# Designing a minibinder against a DUF3047 domain

The surface covered here is mostly β-sheet: an exposed edge strand, a largely hydrophobic face beside it, and an acidic patch in the nearby loops. It belongs to a DUF3047 domain-containing protein from an unclassified Candidatus Tectomicrobia bacterium. The 64-residue binder lays its first helix across the face, pairs a strand with the edge, and adds contacts through its second helix and C-terminal tail. All structures and binding outcomes here come from computation, not experiment.

Target sequence: MKVVSENGEAVLRLRSDKAAVSVYREIKLNLAHHPVLTWKWKVTKLPKDGDARVMNLDDQAAGLYVIFPRFPSFVNSQLIGYIWDSNVPEGTVIQSKKNPLVHYVVVRSGGGSMSKWITEERNVLEDYRRVFGQDPPDVGGISVMIDTDDTRAEAESYFARIEFSRTGQANLQPPPNRFVKFQQPELVLPK

Starting binder: MSEKELEKLKKKLRILFFRKIFKFHLGKKNIEIYHVSTDDDDDDKTEEQKALNKIINKQIFRIR

Predicted structure:
């Protein structure tokens, strides 16, 4: 994982080789107040055989996960994953073969829009209601992820401007700052 | 145990929780997990890691 500068904007670069990488942040967010998630992403290398419908092919070049802790949270938490899948058609909603508490929303698919920054907008409150048939608890976490752990491929993607808002027409202006690129030396795991 | 020690323990348990989420819920064996702390005074992080988290929190994860 690296933070890099593109056109004067800080963006997150993810790369994977036969593994997965997750960058997550704890939040506490009431979707009734800020239901709309916007972000932009760019995929520069897809895991060719990735397919979220198939247990041993469940890999994505890019995924944005919204995490809903529910008591008892170690076993009962729910995830909505907004994914750029390699093969599953756009608009498909998939219950994960690995865990029924995980649902994917295929926002982008395949190589037709690769190497371009694409801005996405989702009403997460509506998506949660559609998928789970009830009102959501507070959001407790958000994560970006790149994944080639199942297909054993290589992938690369970029993320920027991840925001929850009231209306979704948030001003996605680039930051004024220039970055110095640096590499995080190791994974930080809990002791 | 002091209140400060208890709060540090609770934070470590939340980090373990999210690590379990990615490994268990997503079924991933080989995964690197980067926690972006909202706490600038985390003693377990280098100055480079703190600077990286500040950039990520202010410019990439624009969540208020």

Mutations are always in the binder, and each mutant is compared with the baseline, the best design up to that point.

## The sheet face and the acidic patch

F18→T/Q59→N is predicted to be tolerated, and the baseline stays as it is. In the first helix, F18 spreads over target Y24, E26, I67, G140 and G141, while the small threonine reaches only Y24. In the second helix, N59 keeps the contact with target A10 and adds a backbone hydrogen bond to target R161, which may offset the lost packing.

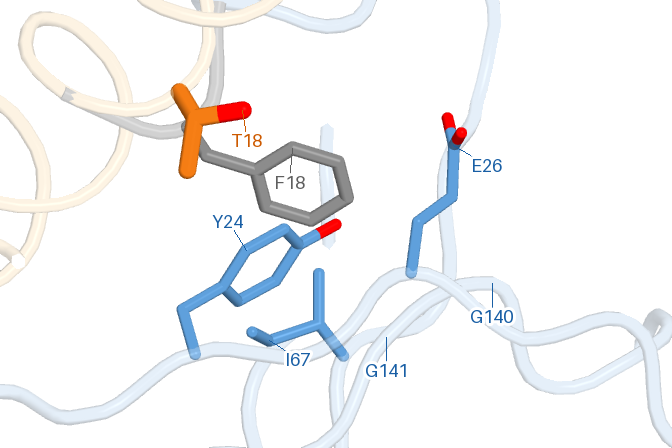
F18→T beside target Y24, E26 and I67, with the old side chain gray, the new one orange and target residues blue. Only one of the repeated predictions is pictured each time, with dashes for its possible hydrogen bonds; the description keeps to bonds found in a majority of the models.

L26→Y/F61→M is predicted to diminish binding. L26, at the end of the first helix, nestles among target Y65, L79, V102 and M145; the bulkier, more polar tyrosine touches only Y65 and M145. In the tail, M61 picks up target V23 but gives up the phenylalanine's contacts with I142 and I162. Either loss of hydrophobic packing could be responsible.

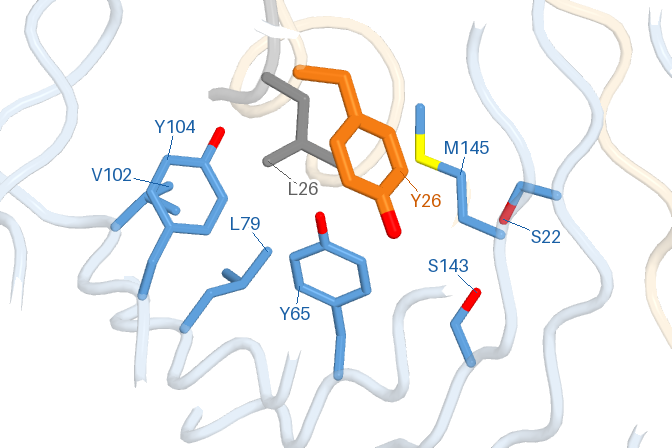
L26→Y among target Y65, L79, V102 and M145.

For F18→K/K28→N/I31→T, the prediction is a sharp drop in binding. Binder K28, in the loop after the first helix, forms salt bridges with target D59, D147 and D150. Neutral asparagine trades all three for a hydrogen bond to D147, probably a costly exchange. K18 also sheds most of the ring's packing and pairs with target E26, while binder R14 loses its own salt bridge there. T31 still touches target A20.

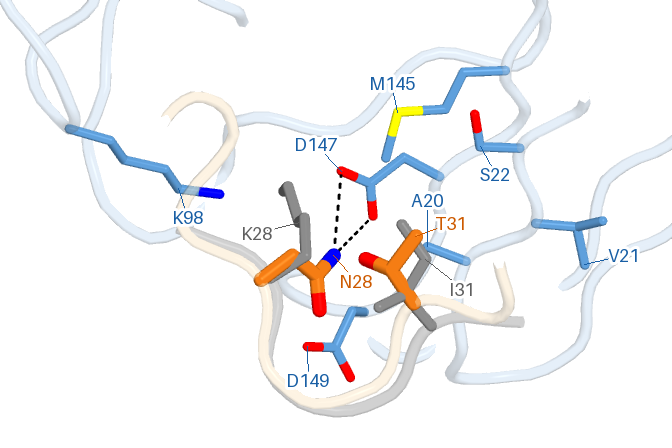
K28→N and I31→T near target A20, D147 and D149.

K28→Y/N30→D/Y34→F is also predicted to be damaging. Y28 lies against target A20 and M145 and hydrogen-bonds to D147, but cannot form salt bridges. N30, which opens the binder's strand, hydrogen-bonds to target A20 and D149; aspartate barely reaches either, plausibly repelled by the acidic patch. F34 preserves the strand pairing and loses only target V21.

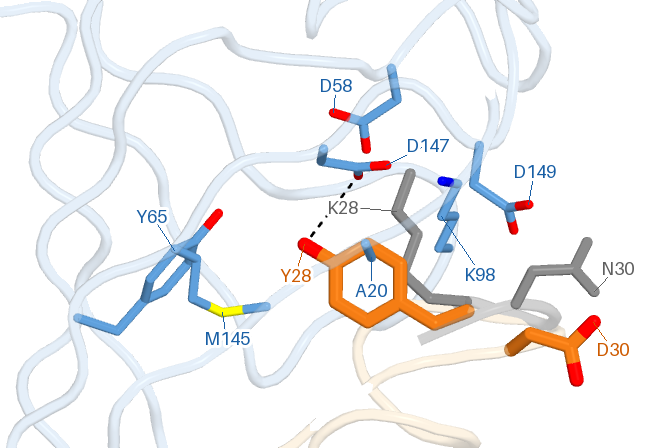
K28→Y and N30→D near target A20, M145, D147 and D149.

## The edge strand and the C-terminal contacts

Predicted binding is diminished by E32→V/Q59→P. V32 makes the same backbone hydrogen bonds to target A20 and S22 as the glutamate. P59, however, moves from target A10 to L29, the binder shifts, and its I56 and I60 both leave target V3. Proline lacks a backbone NH and may distort the second helix, making it the likelier culprit.

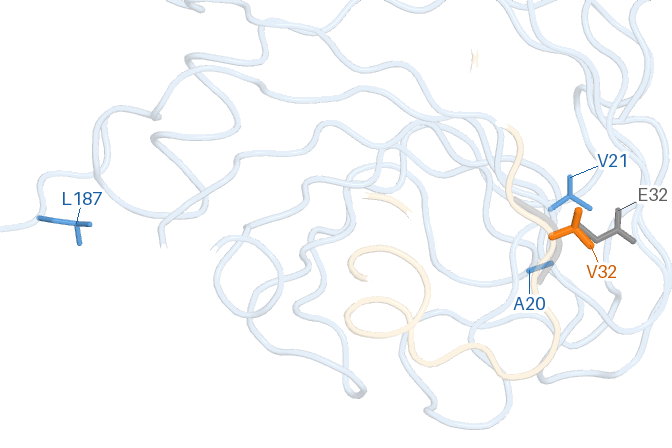
E32→V next to target A20 and V21.

F17→L/R62→Q leaves predicted binding essentially unchanged and is not adopted. Leucine in the first helix covers target S73 and F74, as phenylalanine did. In the tail, Q62 removes a positive charge close to target R161 and gains a backbone hydrogen bond to F164. Binder F61 and I63 lose their backbone bonds to target R25, however, so gains and losses may cancel.

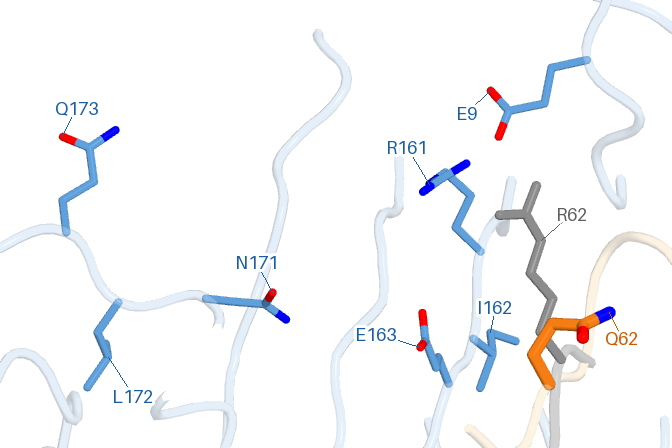
R62→Q near target R161, I162 and E163.

I15→E/Q59→E is predicted to boost binding and becomes the baseline. The contacts explain little: position 15 in the first helix only grazes target Y24, and position 59 rests on target A10, both before and after. The one addition is binder F17 reaching target I67. The extra negative charge might help, but neither glutamate gains a salt bridge to the target.

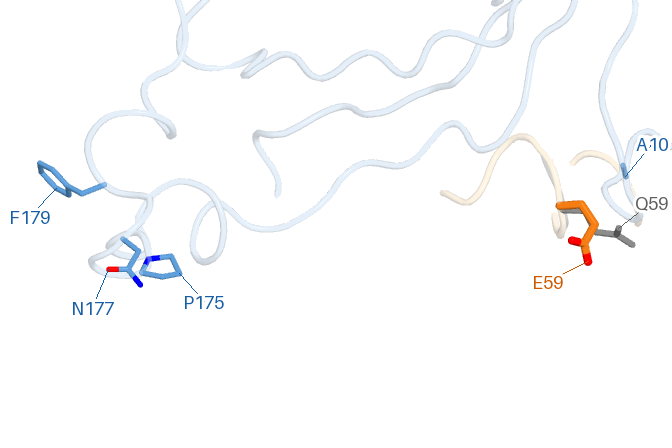
Q59→E near target A10, P175, N177 and F179.

Y34→I/H35→P is predicted to be tolerated, with no gain to carry forward. Isoleucine, a good strand former, keeps the backbone bonds to target S22 and Y24 and the packing on M1 and V23, dropping only V21. P35 stays against target Y24 but loses histidine's hydrogen bond to E26, which therefore looks dispensable.

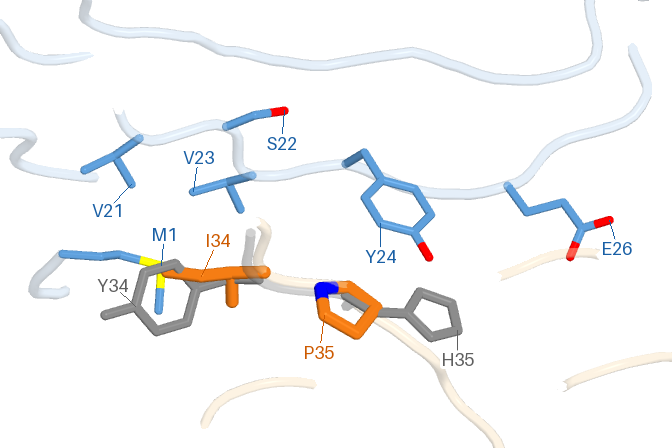
Y34→I and H35→P along target M1, V23, Y24 and E26.

## The first helix and the strand beside it

With L26→Y/I33→T, predicted binding diminishes greatly. Tyrosine again fails to reach target V102, though it retains L79 this time. In the strand, I33 lies against target Y24, whereas the more polar threonine touches S22 instead. Binder F17 and F18 also lose target I67, suggesting that the helix sits less snugly, although the two mutations' shares cannot be separated.

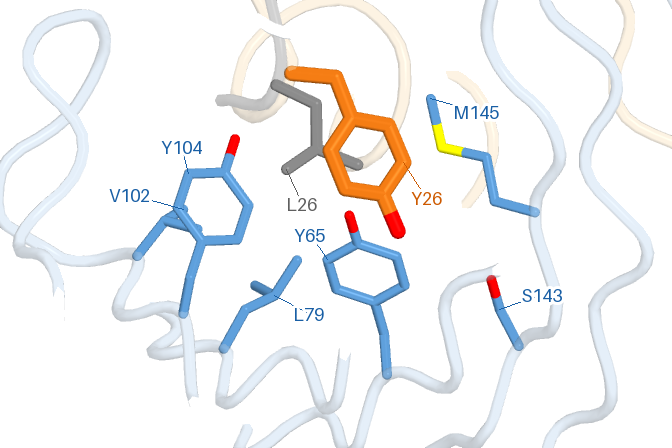
L26→Y surrounded by target Y65, L79, V102 and M145.

R14→N/F18→L/K28→Y is predicted to be severely damaging. N14 reduces the salt bridge with target E26 to a hydrogen bond, and L18 touches only target Y24. Y28 once more gives up three salt bridges to the acidic patch. Since an even smaller residue at 18 was tolerated earlier, the two missing positive charges are the stronger suspects.

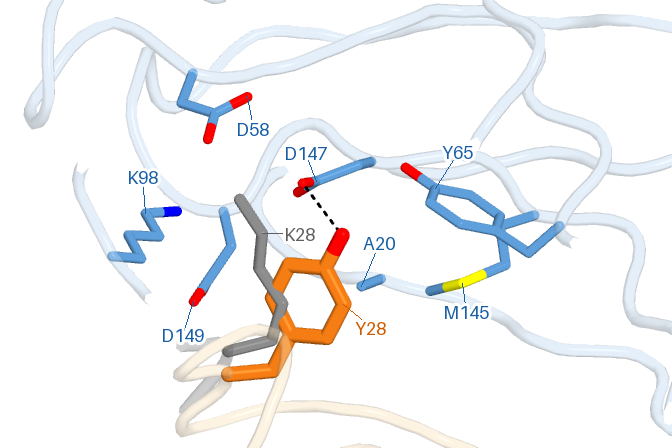
K28→Y facing target A20, M145, D147 and D149.

I31→Y/H35→I/I63→M is predicted to diminish binding, despite new contacts. Y31 reaches beyond target A20 to M145 and hydrogen-bonds to S22, while M63 in the tail adds target I162. I35 loses the hydrogen bond to target E26, but so did the tolerated proline. Binder F17 slips off target I67 and P69, so the larger residue at 31 may unsettle the helix; the cause remains unclear.

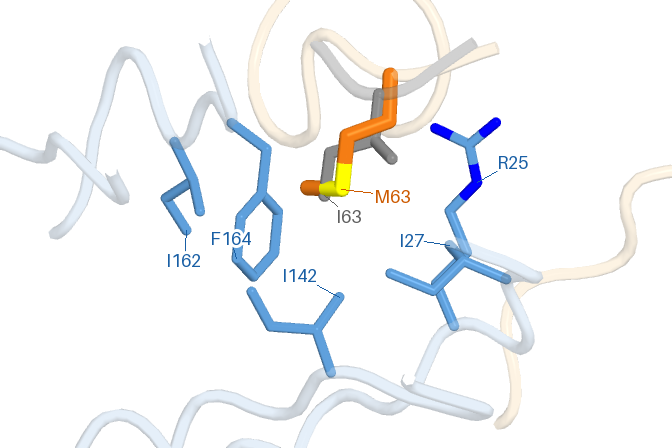
I63→M among target R25, I27, I142, I162 and F164.

Binding is expected to diminish with L13→F/F18→R/I31→L too. L13 in the first helix merely brushes target F74, and phenylalanine makes no stable contact. L31 keeps target A20 and adds V21. R18 loses packing on target I67 and G141 and forms a salt bridge with E26, while binder R14 loses its own. As with lysine, a positive charge at 18 seems to compete with R14 for one partner.

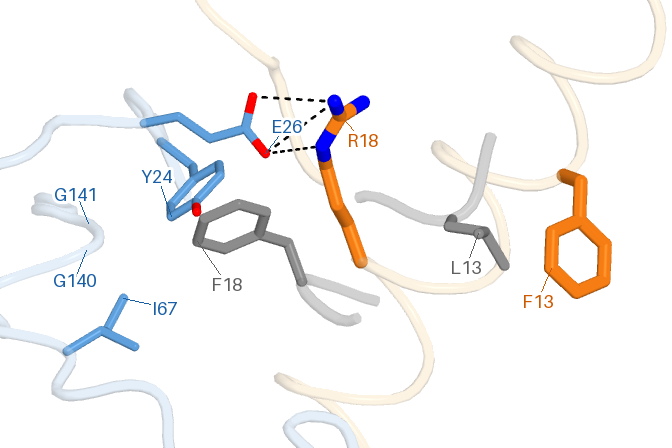
F18→R and L13→F, shown with target Y24, E26, I67 and G141.

## The F74 loop and the Y24 region

K20→L/H35→L is predicted to be damaging. Binder K20, in the first helix, touches target F74 and hydrogen-bonds to its backbone; leucine keeps only the packing. L35 stays on target Y24 without the bond to E26, a loss that proline survived. Binder F17 also leaves target I67, P69 and S73, which may matter more than either hydrogen bond.

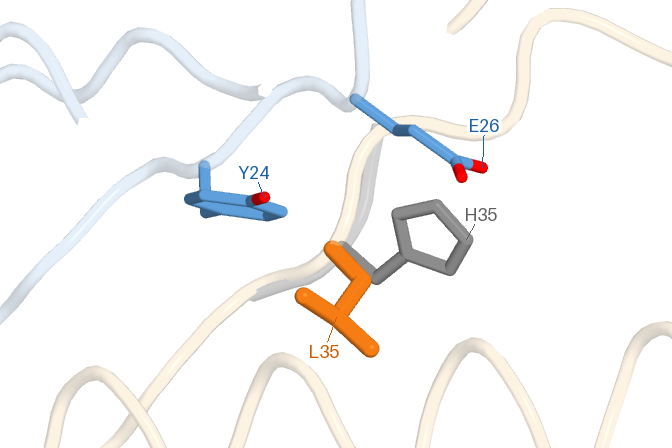
H35→L beside target Y24 and E26.

K20→Y/F22→I/Y34→I is predicted to be advantageous and becomes the new baseline. Y20 also lacks lysine's hydrogen bond, but offers target F74 an aromatic partner. I22, in the same helix, keeps target Y24 and I67 while releasing S22 and S143, and I34 behaves as before. Binder G27 gains a backbone hydrogen bond to target K98, and H25 picks up target L79. The helix may settle better, though no single mutation can be credited.

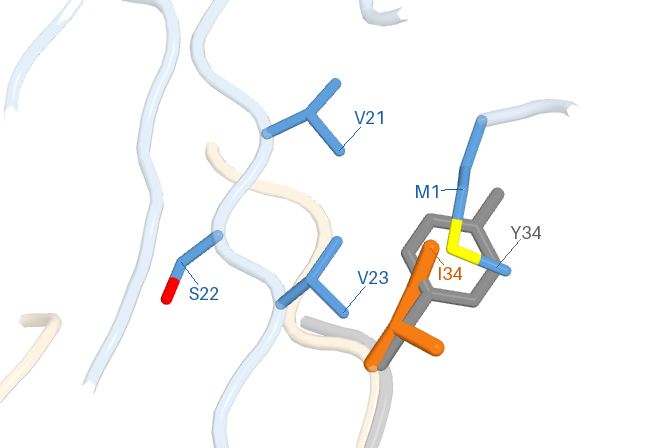
Y34→I against target M1, V21, S22 and V23.

E32→K/H35→P/I55→L makes no real difference to predicted binding, so the baseline stands. K32 keeps the backbone bonds to target A20 and S22 despite the reversed charge, suggesting that this position works mainly through its main chain. P35 again gives up the bond to target E26, and L55 in the second helix gains firmer contact with target V3.

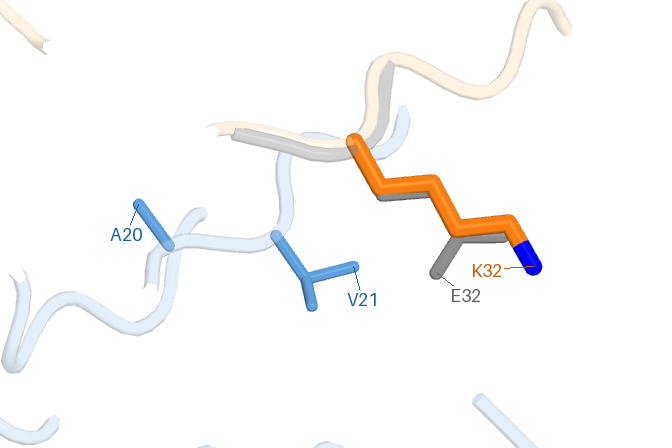
E32→K alongside target A20 and V21.

## What this target wants from a binder

The best design by prediction carries I15→E/K20→Y/F22→I/Y34→I/Q59→E.

Final binder: MSEKELEKLKKKLRELFFRYIIKFHLGKKNIEIIHVSTDDDDDDKTEEQKALNKIINKEIFRIR

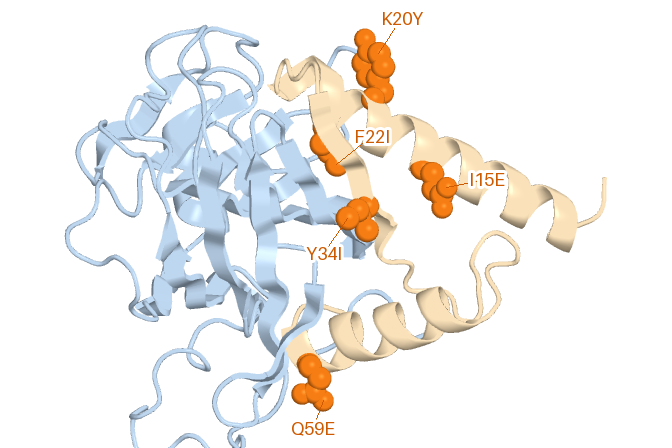
The final complex, with the target pale blue, the binder pale orange and side chains that differ from the start as orange spheres.

Because mutations came in groups, the advice for any one position is an inference. The predictions favor keeping binder K28 among target D59, D147 and D150, with N30 bonded to D149 and R14 available to target E26. Every mutant that replaces K28 is predicted to bind less well.

On the sheet face, they favor leucine at binder 26 for the pocket around target L79 and V102, hydrophobic residues at 22 and 33 against target Y24, and an aromatic at 20 beside target F74. Along the edge strand, backbone pairing appears to matter more than the side chains at binder 32 and 34. Toward the C-terminus, the favored design has glutamate at 59 and keeps I60, F61 and I63 against target L12, I142, I162 and F164.

The predictions argue against tyrosine at binder 26, loss of the positive charge at 28, an acid at 30, a positive charge at 18 and proline at 59.